# Tuning a minibinder against uroporphyrinogen-III C-methyltransferase

The surface our binder covers is a patchwork of helix faces and loops, where small alanines and greasy side chains lie among charged residues. It belongs to uroporphyrinogen-III C-methyltransferase from Rhodobacterales, and the binder is a 64-residue design with two helices.

Target sequence: MALFPTLSLFSAGDGPVRRKAMDLLRRIVEGKATPVQGGMGTIALVGTGPGAADLLTVRAVDRIRTAEVIFYDRLVDPEVLEYADARAEKVYVGKEVGAHAWPQERINAAIVAEALRGRRVVRLKSGDPGVFGRAGEELTAAAEHAIPVEMVPGVTAACAAASAMGQSLTERGVSDTLILTTAMGRAGDPLPDCARMSAPGTTTAFYMGVRQAGRIAQALQGRGLPQDAPITVAVEVSKPGQRVFRTDLGDMPDLIAREGITGCAILMVTWPEARVALTETPVAAMV

Starting binder: GEEERRQVRQIIRRLLAELRRLNRRLKRARAEGKPEEAERIFQRRRFIATVRLALFEYEDELAQ

The predicted pose of the binder on its target:
């Protein structure tokens, strides 16, 4: 393998992780890879919903039960993992004490490697994989290696929050448009203008908006939303720590600070459509 | 050190390029009806992917 530096360039560290990596790399160079029986595995990107295990889809439960390896982070409720086969390998990719969360490229490499080993791979995604879940990078990685991949839908936070409140996200004559938006951008990019589409006739659900609540409130005010407009703050929906607050635009940032809300919340606002007032029509001309 | 971490990242990138090349070779071998060659390439792809993952783990250890 003329493409690799000599193994002698690596320093003298001798932990088990280094020994494993160097032994495997040496086998590539020396052409001593051992064949492993079995064909191509699969990858399922599985939406786990807002947290409660009884809000899993039947398909999600089936894929979790049959998984041979499961990748998950802190956003996935531990009770979801109770559906897994006891023999399934469970791989935590989130932040641990004394360690950083796995970079996305490492997660991609791991799901690919396990599928190439012939395993049924499940990557758990909080909510729905296609709604601010970064499923696109994992789909691209699987496609680059010709690995079969499935997306399993899940209940997204906005739907779960509405259900917890006994309220609809849409209503004829009030809100005919649902906007799902994020307050967070890529590292190093300007923060998105997540309120830019909010207008009369819309319900806007702000994902990842807790730290940007003041900015969101200012943006909505600048668009003409009144200070007393109702705002919902739904914290940890479907989880034991669920808290749902009915506040207004003017108080929302202070409420978040006052209640110690630091994450795992969705902010929602319904801005009623403008109505054509029938009383503005001349009485004598009304038909 | 930092030099070793940089060398590990370089190897990780080179192994990805090799996986992509081998995937193209595998497709060609299957299209040409060469099942024994296709199996050898598939086995090499899966092994290289294993090595790349182990190097990611090592790179992470070096960053700490």
């Amino acid at each position: 393998m003329a493409l690799f530096p000599t193994l002698s360039l690596f320093s003298a560290g001798d932990g088990p992780v280094r020994r494993k990596a160097m032994d495997l790399l040496r086998r590539i160079v020396e052409g001593k890879a051992t064949p492993v029986q079995g064909g191509m595995g699969t990858i399922a990107l599985v939406g786990t919903g807002p947290g409660a295990a009884d809000l899993l889809t039947v398909r999600a439960v089936d894929r979790i039960r049959t998984a041979e390896v499961i990748f998950y982070d802190r956003l996935v409720d531990p009770e979801v993992l109770e559906y897994a086969d006891a023999r399934a390998e469970k791989v935590y990719v989130g932040k641990e004490v004394g360690a950083h969360a796995w970079p996305q490229e490492r997660i991609n490499a791991a799901i690919v490697a396990e599928a190439l080993r012939g395993r049924r791979v499940v990557r758990l995604k909080s909510g729905d994989p296609g709604v601010f879940g970064r499923a696109g990078e994992e789909l691209t990685a699987a496609a680059e290696h010709a690995i079969p991949v499935e997306m399993v839908p899940g209940v997204t936070a906005a739907c779960a929050a509405a259900s917890a409140m006994g309220q609809s996200l849409t209503e004829r004559g009030v809100s005919d448009t649902l906007i799902l938006t994020t307050a967070m951008g890529r590292a190093g990019d300007p923060l998105p203008d997540c309120a830019r589409m909010s207008a009369p006739g819309t319900t806007t659900a702000f994902y990842m908006g807790v730290r940007q609540a003041g900015r969101i409130a200012q943006a909505l005010q600048g668009r003409g939303l009144p200070q007393d407009a109702p705002i919902t703050v739904a914290v940890e929906v479907s989880k034991p720590g669920q808290r749902v607050f009915r506040t207004d635009l003017g108080d929302m940032p202070d409420l978040i600070a006052r209640e110690g809300i630091t994450g795992c919340a969705i902010l929602m606002v319904t801005w009623p459509e403008a109505r054509v007032a029938l009383t503005e029509t001349p009485v004598a001309a009304m038909v | 050190g930092e030099e070793e971490r940089r060398q590990v990242r370089q190897i990780i990138r080179r192994l990805l390029a090799e996986l992509r090349r081998l995937n193209r070779r595998l497709k060609r071998a299957r299209a040409e009806g060469k099942p024994e060659e296709a199996e050898r390439i598939f086995q090499r792809r899966r092994f290289i992917a294993t090595v790349r993952l182990a190097l990611f783990e090592y790179e992470d250890e070096l960053a700490q």

Nothing here is measured: every structure is predicted, and every effect on binding reflects how a model judges the interface. Each candidate makes one or more swaps in the reference, the best binder so far, and is compared with it.

## I11S, L19A and I48Y

Q: Binder I11 packs against target F4, P5, F10 and L25, while binder L19 meets target H145 and binder I48 meets target I28. What do I11S, L19A and I48Y do together?

A: The candidate ranks worse. Y48 still reaches target I28, but S11 and A19 only graze their old partners. Lost hydrophobic packing is a plausible cause, though no single swap can be blamed.

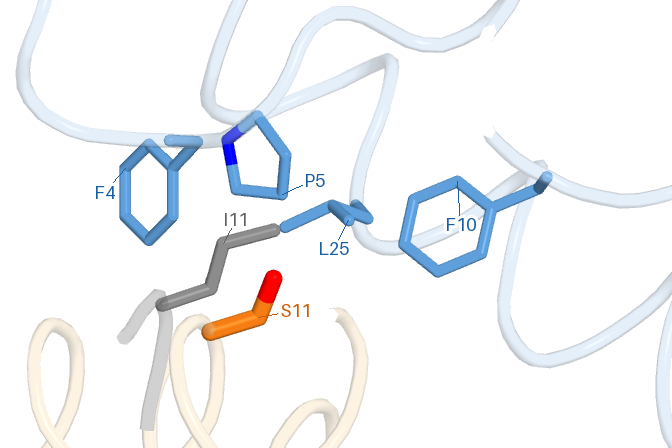
I11S beside target F4, P5, F10 and L25, with the old side chain gray, the new one orange and target residues blue. Here and below, any dashes link polar atoms that lie close in one sampled model; some don't hold up in repeat predictions, and the text doesn't count them.

## E18A, R46Q and T50E

Q: Binder R46 hydrogen-bonds to the target backbone at V36, G38, G39 and L116, while binder E18 and T50 make only glancing contacts. How do E18A, R46Q and T50E fare?

A: Predicted binding is about the same, so the reference stays. E50 gains a salt bridge to target R117, and Q46 keeps only the L116 hydrogen bond. Gains and losses may cancel.

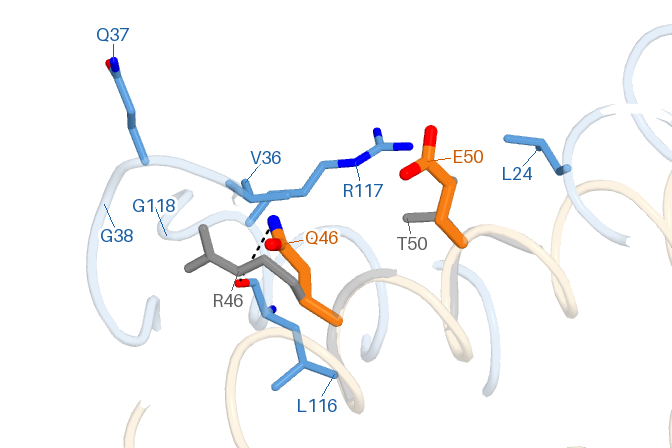
R46Q and T50E near target V36, G38, L116 and R117.

## R46Q

Q: What if R46Q alone replaces the arginine that grips that target backbone?

A: This is a predicted gain, and it becomes the reference. Q46 bonds to the backbone of target L116 and packs against R117. The pose shifts, bringing binder R14, L15 and E18 onto target L9. The benefit may come from that repositioning more than from glutamine's own contacts.

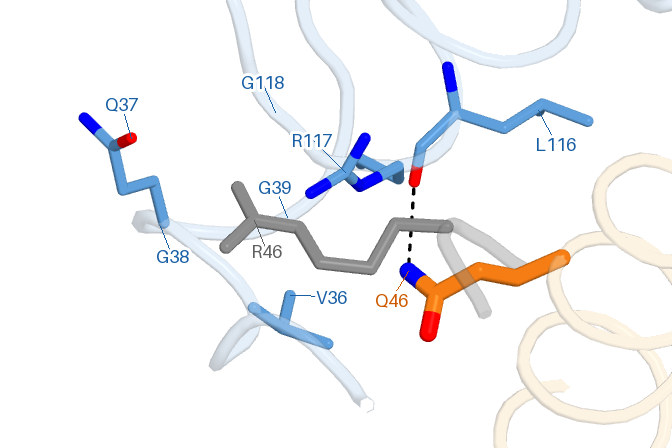
R46Q among target V36, G39, L116 and R117.

## R14Q

Q: Binder R14 now bonds to the backbone of target L9 and pairs with target D14. Does R14Q change things?

A: The ranking hardly moves, and the reference is kept. Q14 only brushes target L9 and F10, suggesting that the arginine's bonds add little.

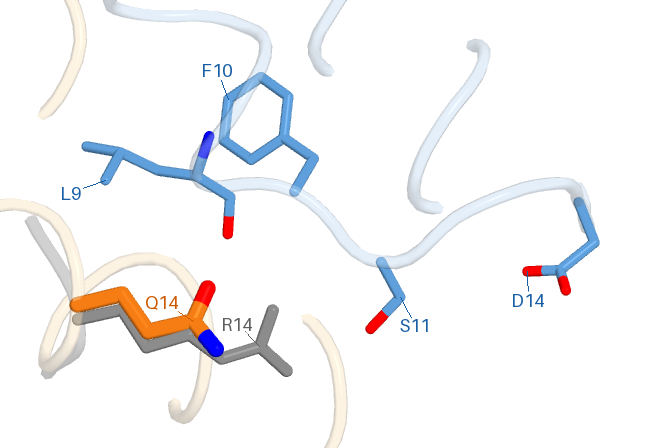
R14Q near target L9, F10 and D14.

## R20I

Q: Binder R20 packs against target E144 and forms a salt bridge with it. How does R20I compare?

A: The swap is predicted to diminish binding. Isoleucine still touches target E144 but cannot complement its charge, which probably explains the loss.

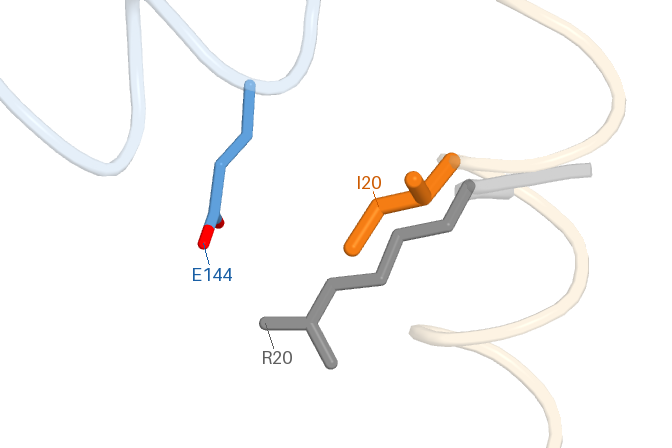
R20I next to target E144.

## R44S, A49I and Y58H

Q: Binder R44, A49 and Y58 rest on target P5, A113 and K20, respectively. What follows from R44S, A49I and Y58H?

A: The candidate is far less likely to bind, by the model, which cannot place it with confidence. Isoleucine might crowd target A113, but the three effects cannot be separated.

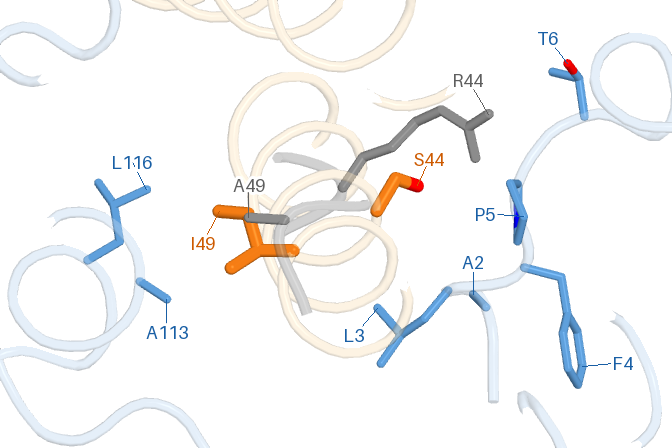
A49I and R44S with target P5, T6, A113 and L116.

## E57R

Q: Binder E57 only skims target R106. Does reversing its charge with E57R matter?

A: It is computed to be unfavorable. R57 is just as loosely engaged, so contacts do not explain the result. Repulsion between the two arginines is one possibility.

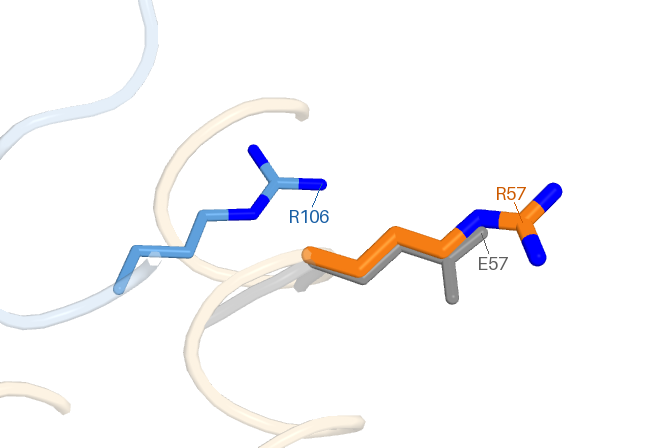
E57R near target R106.

## R52M

Q: In the reference, binder R52 makes scant contact with target A109. What does R52M do?

A: The swap is predicted to boost binding and is carried forward. M52 packs against target A109 and A113, while binder L16 and L19 settle onto target A109 and L116. A flexible, nonpolar side chain likely suits these alanines better than a charged one.

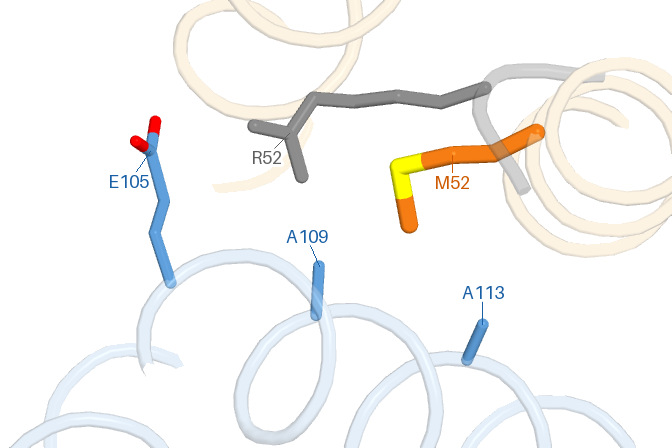
R52M beside target E105, A109 and A113.

## R14K, L16G and R45Y

Q: Binder R14 now grazes target L9 and S11, binder L16 sits on target A109, and binder R45 bonds to the backbone of target H145. What about R14K, L16G and R45Y?

A: The result is a large predicted loss. The pose shifts, with K14 reaching target A2 and L3, Y45 meeting target L116 and H145, and G16 holding no lasting contact. Glycine removes packing and tends to weaken helices, making it one suspect among the three.

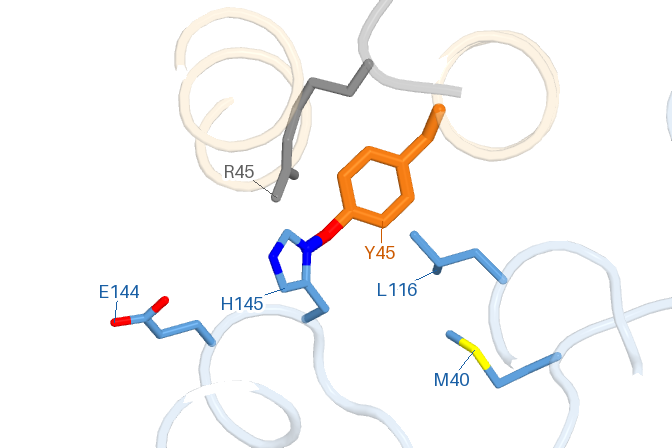
R45Y near target M40, L116, E144 and H145.

## E4L, F47L and L53F

Q: Binder E4 touches target V17, binder F47 covers target T6, L25 and I28, and binder L53 nestles among target A110, A113, E114 and R117. How do E4L, F47L and L53F fare?

A: They rank far worse, and no reliable docking emerges. Phenylalanine may be too bulky for the closely surrounded position 53, though that swap is not tested alone.

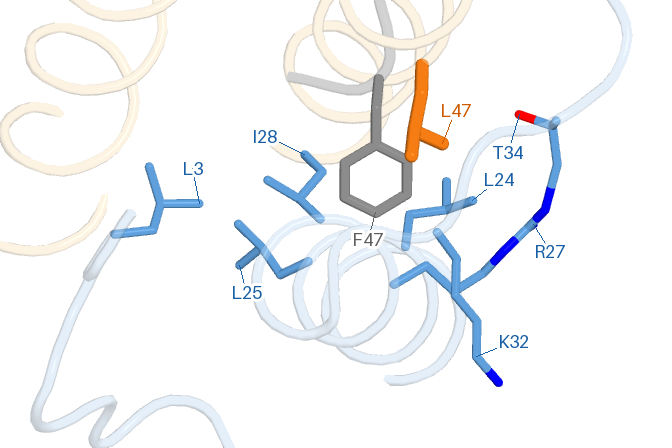
F47L near target L24, L25, R27 and I28.

## L16N

Q: What happens when L16N alone replaces the binder leucine lying on target A109?

A: The design is less likely to bind, by the model. N16 leaves target A109 and barely reaches H145 as the pose shifts. As with glycine here, the loss is consistent with a need for nonpolar bulk.

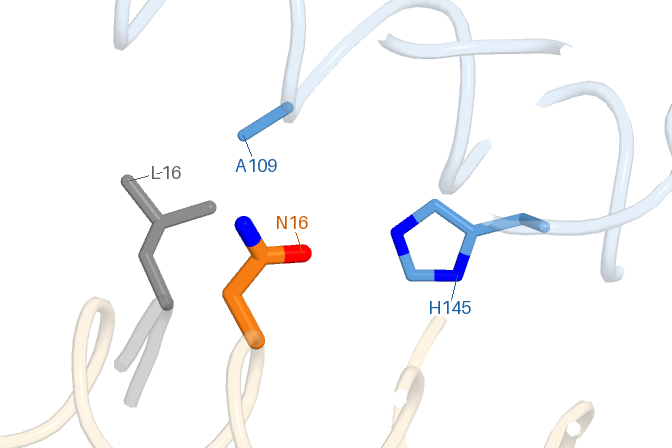
L16N with target A109 and H145.

## A49S

Q: Binder A49 packs against target A113 and L116. What is the effect of adding a hydroxyl with A49S?

A: It brings a predicted loss. S49 keeps target A113 but trades L116 for R117. A polar group probably sits poorly in this nonpolar spot.

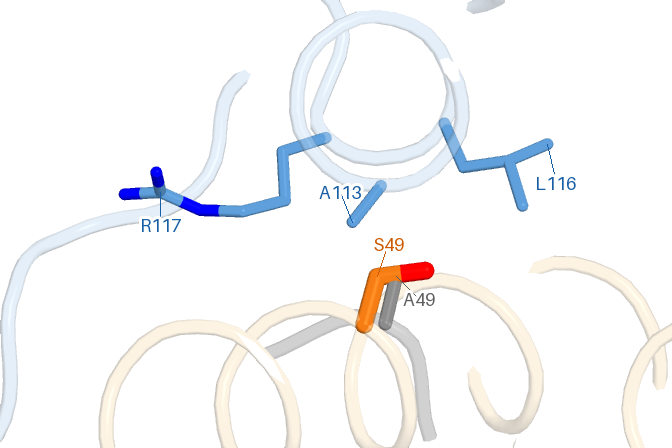
A49S beside target A113, L116 and R117.

## A49F

Q: And if A49F puts an aromatic ring where that alanine meets target A113 and L116?

A: It is computed to be strongly unfavorable, and the binder's placement becomes uncertain. Together with the serine and isoleucine candidates, this suggests a tight space that suits a small, nonpolar residue.

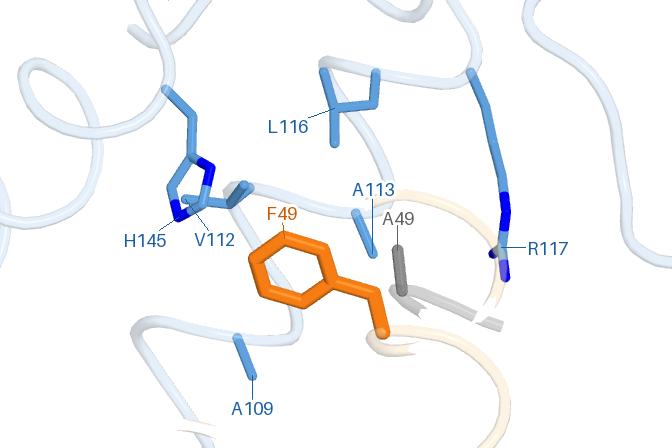
A49F among target A109, V112, A113 and L116.

## F56V

Q: Binder F56 lies across target R106, A109 and A110. How does the smaller F56V compare?

A: Predicted binding is essentially unchanged, so F56 stays. V56 packs against target W102 and R106, and the pose shifts, trading contacts at target V17 for others at F4, L25 and R27. These may compensate for the missing ring.

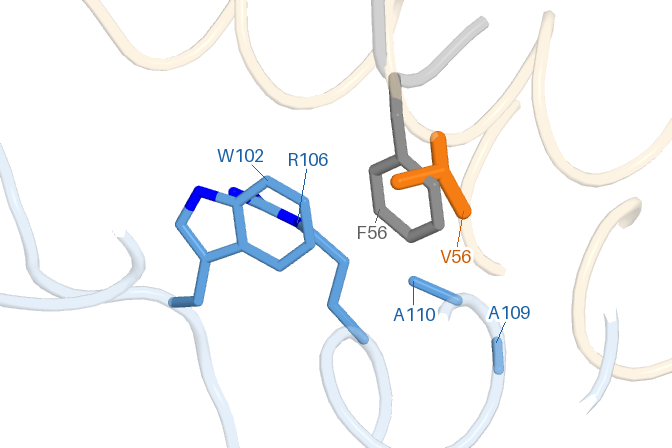
F56V near target W102, R106, A109 and A110.

## R13K

Q: Binder R13 forms a salt bridge with target E105. What does R13K do?

A: The candidate ranks about level and is not adopted. K13 has no persistent target contact, so this salt bridge appears dispensable.

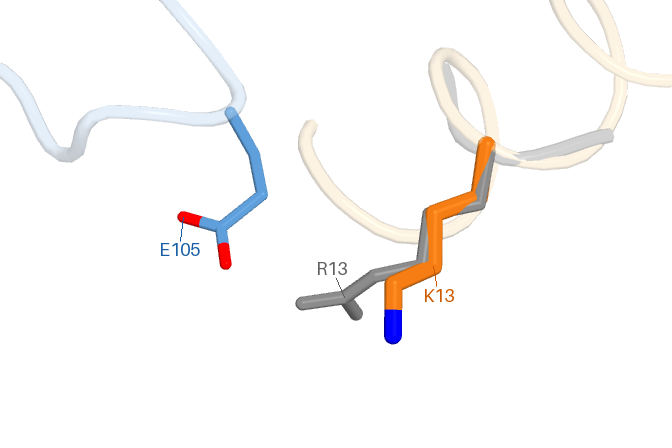
R13K near target E105.

## F47T

Q: Binder F47 spreads over target T6, L25 and I28. How does F47T fare?

A: There is no clear predicted gain or loss, and the reference holds. T47 touches only target I28, implying that the ring contributes less than its contacts suggest.

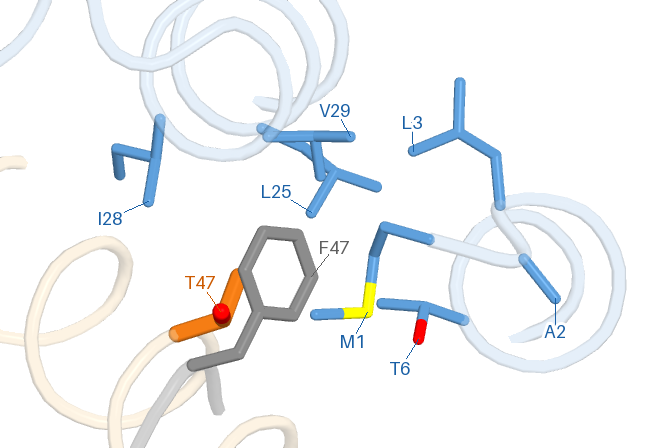
F47T with target T6, L25 and I28.

## N23Q, Q46R and F47N

Q: Binder N23 bonds to the backbone of target E144 and touches H145. Binder Q46 bonds to the target backbone at Q37 and L116, and binder F47 still covers target T6, L25 and I28. What comes of N23Q, Q46R and F47N?

A: The combination ranks better and becomes the reference. Q23 packs against target H145, R46 bonds to the target backbone at G39 and L116, and N47 makes no steady contact. Binder R45 also gains a hydrogen bond to target H145. No swap can take sole credit, and the return of arginine suggests that the preference at position 46 depends on its surroundings.

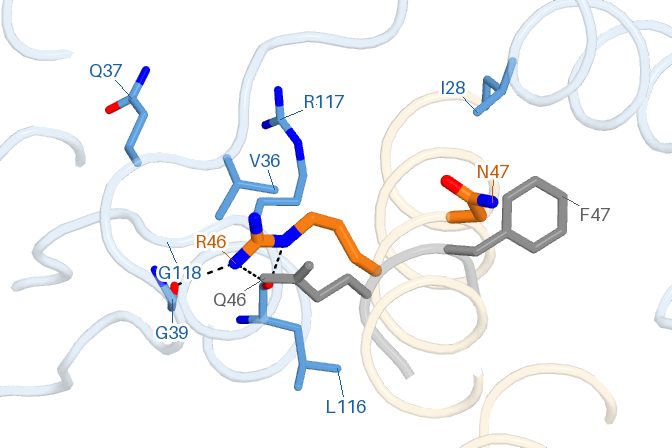
Q46R and F47N near target I28, G39, L116 and R117.

## The resulting design

That candidate is the overall best. It ranks far better than the start and has a confidently predicted interface. Since position 46 has reverted, the net swaps are N23Q, F47N and R52M.

Final binder: GEEERRQVRQIIRRLLAELRRLQRRLKRARAEGKPEEAERIFQRRRNIATVMLALFEYEDELAQ

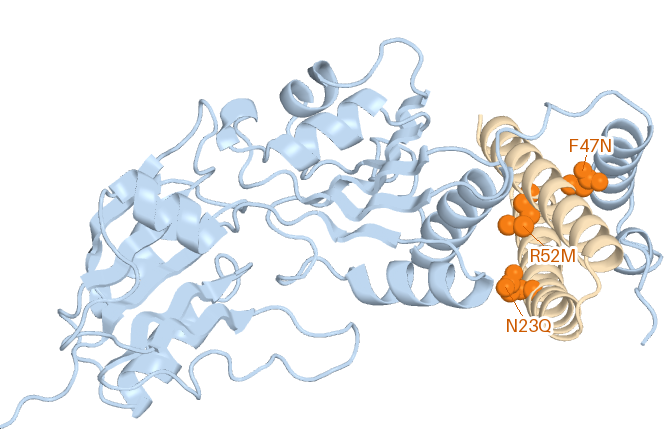
The final complex, with the target pale blue, the binder pale orange and side chains that differ from the start as orange spheres.

## What this target wants

The predictions favor close, nonpolar packing on the target helix carrying A109, A113 and L116. On the binder, that means leucine at 16, methionine at 52 and a small alanine at 49. Binder L53 also lies against this helix, although its role is never isolated.

Around that core, they favor binder R20 paired with target E144, and glutamate over arginine at binder position 57. At position 46, either glutamine or arginine can bond to the backbone of target L116. Binder positions 13, 14, 47 and 56 tolerate the single swaps tried, so a visible contact is not always an important one.

The changes to avoid, by the model, are bulk or polarity at binder position 49, loss of the nonpolar side chain at 16, removal of the positive charge at 20, and arginine at 57.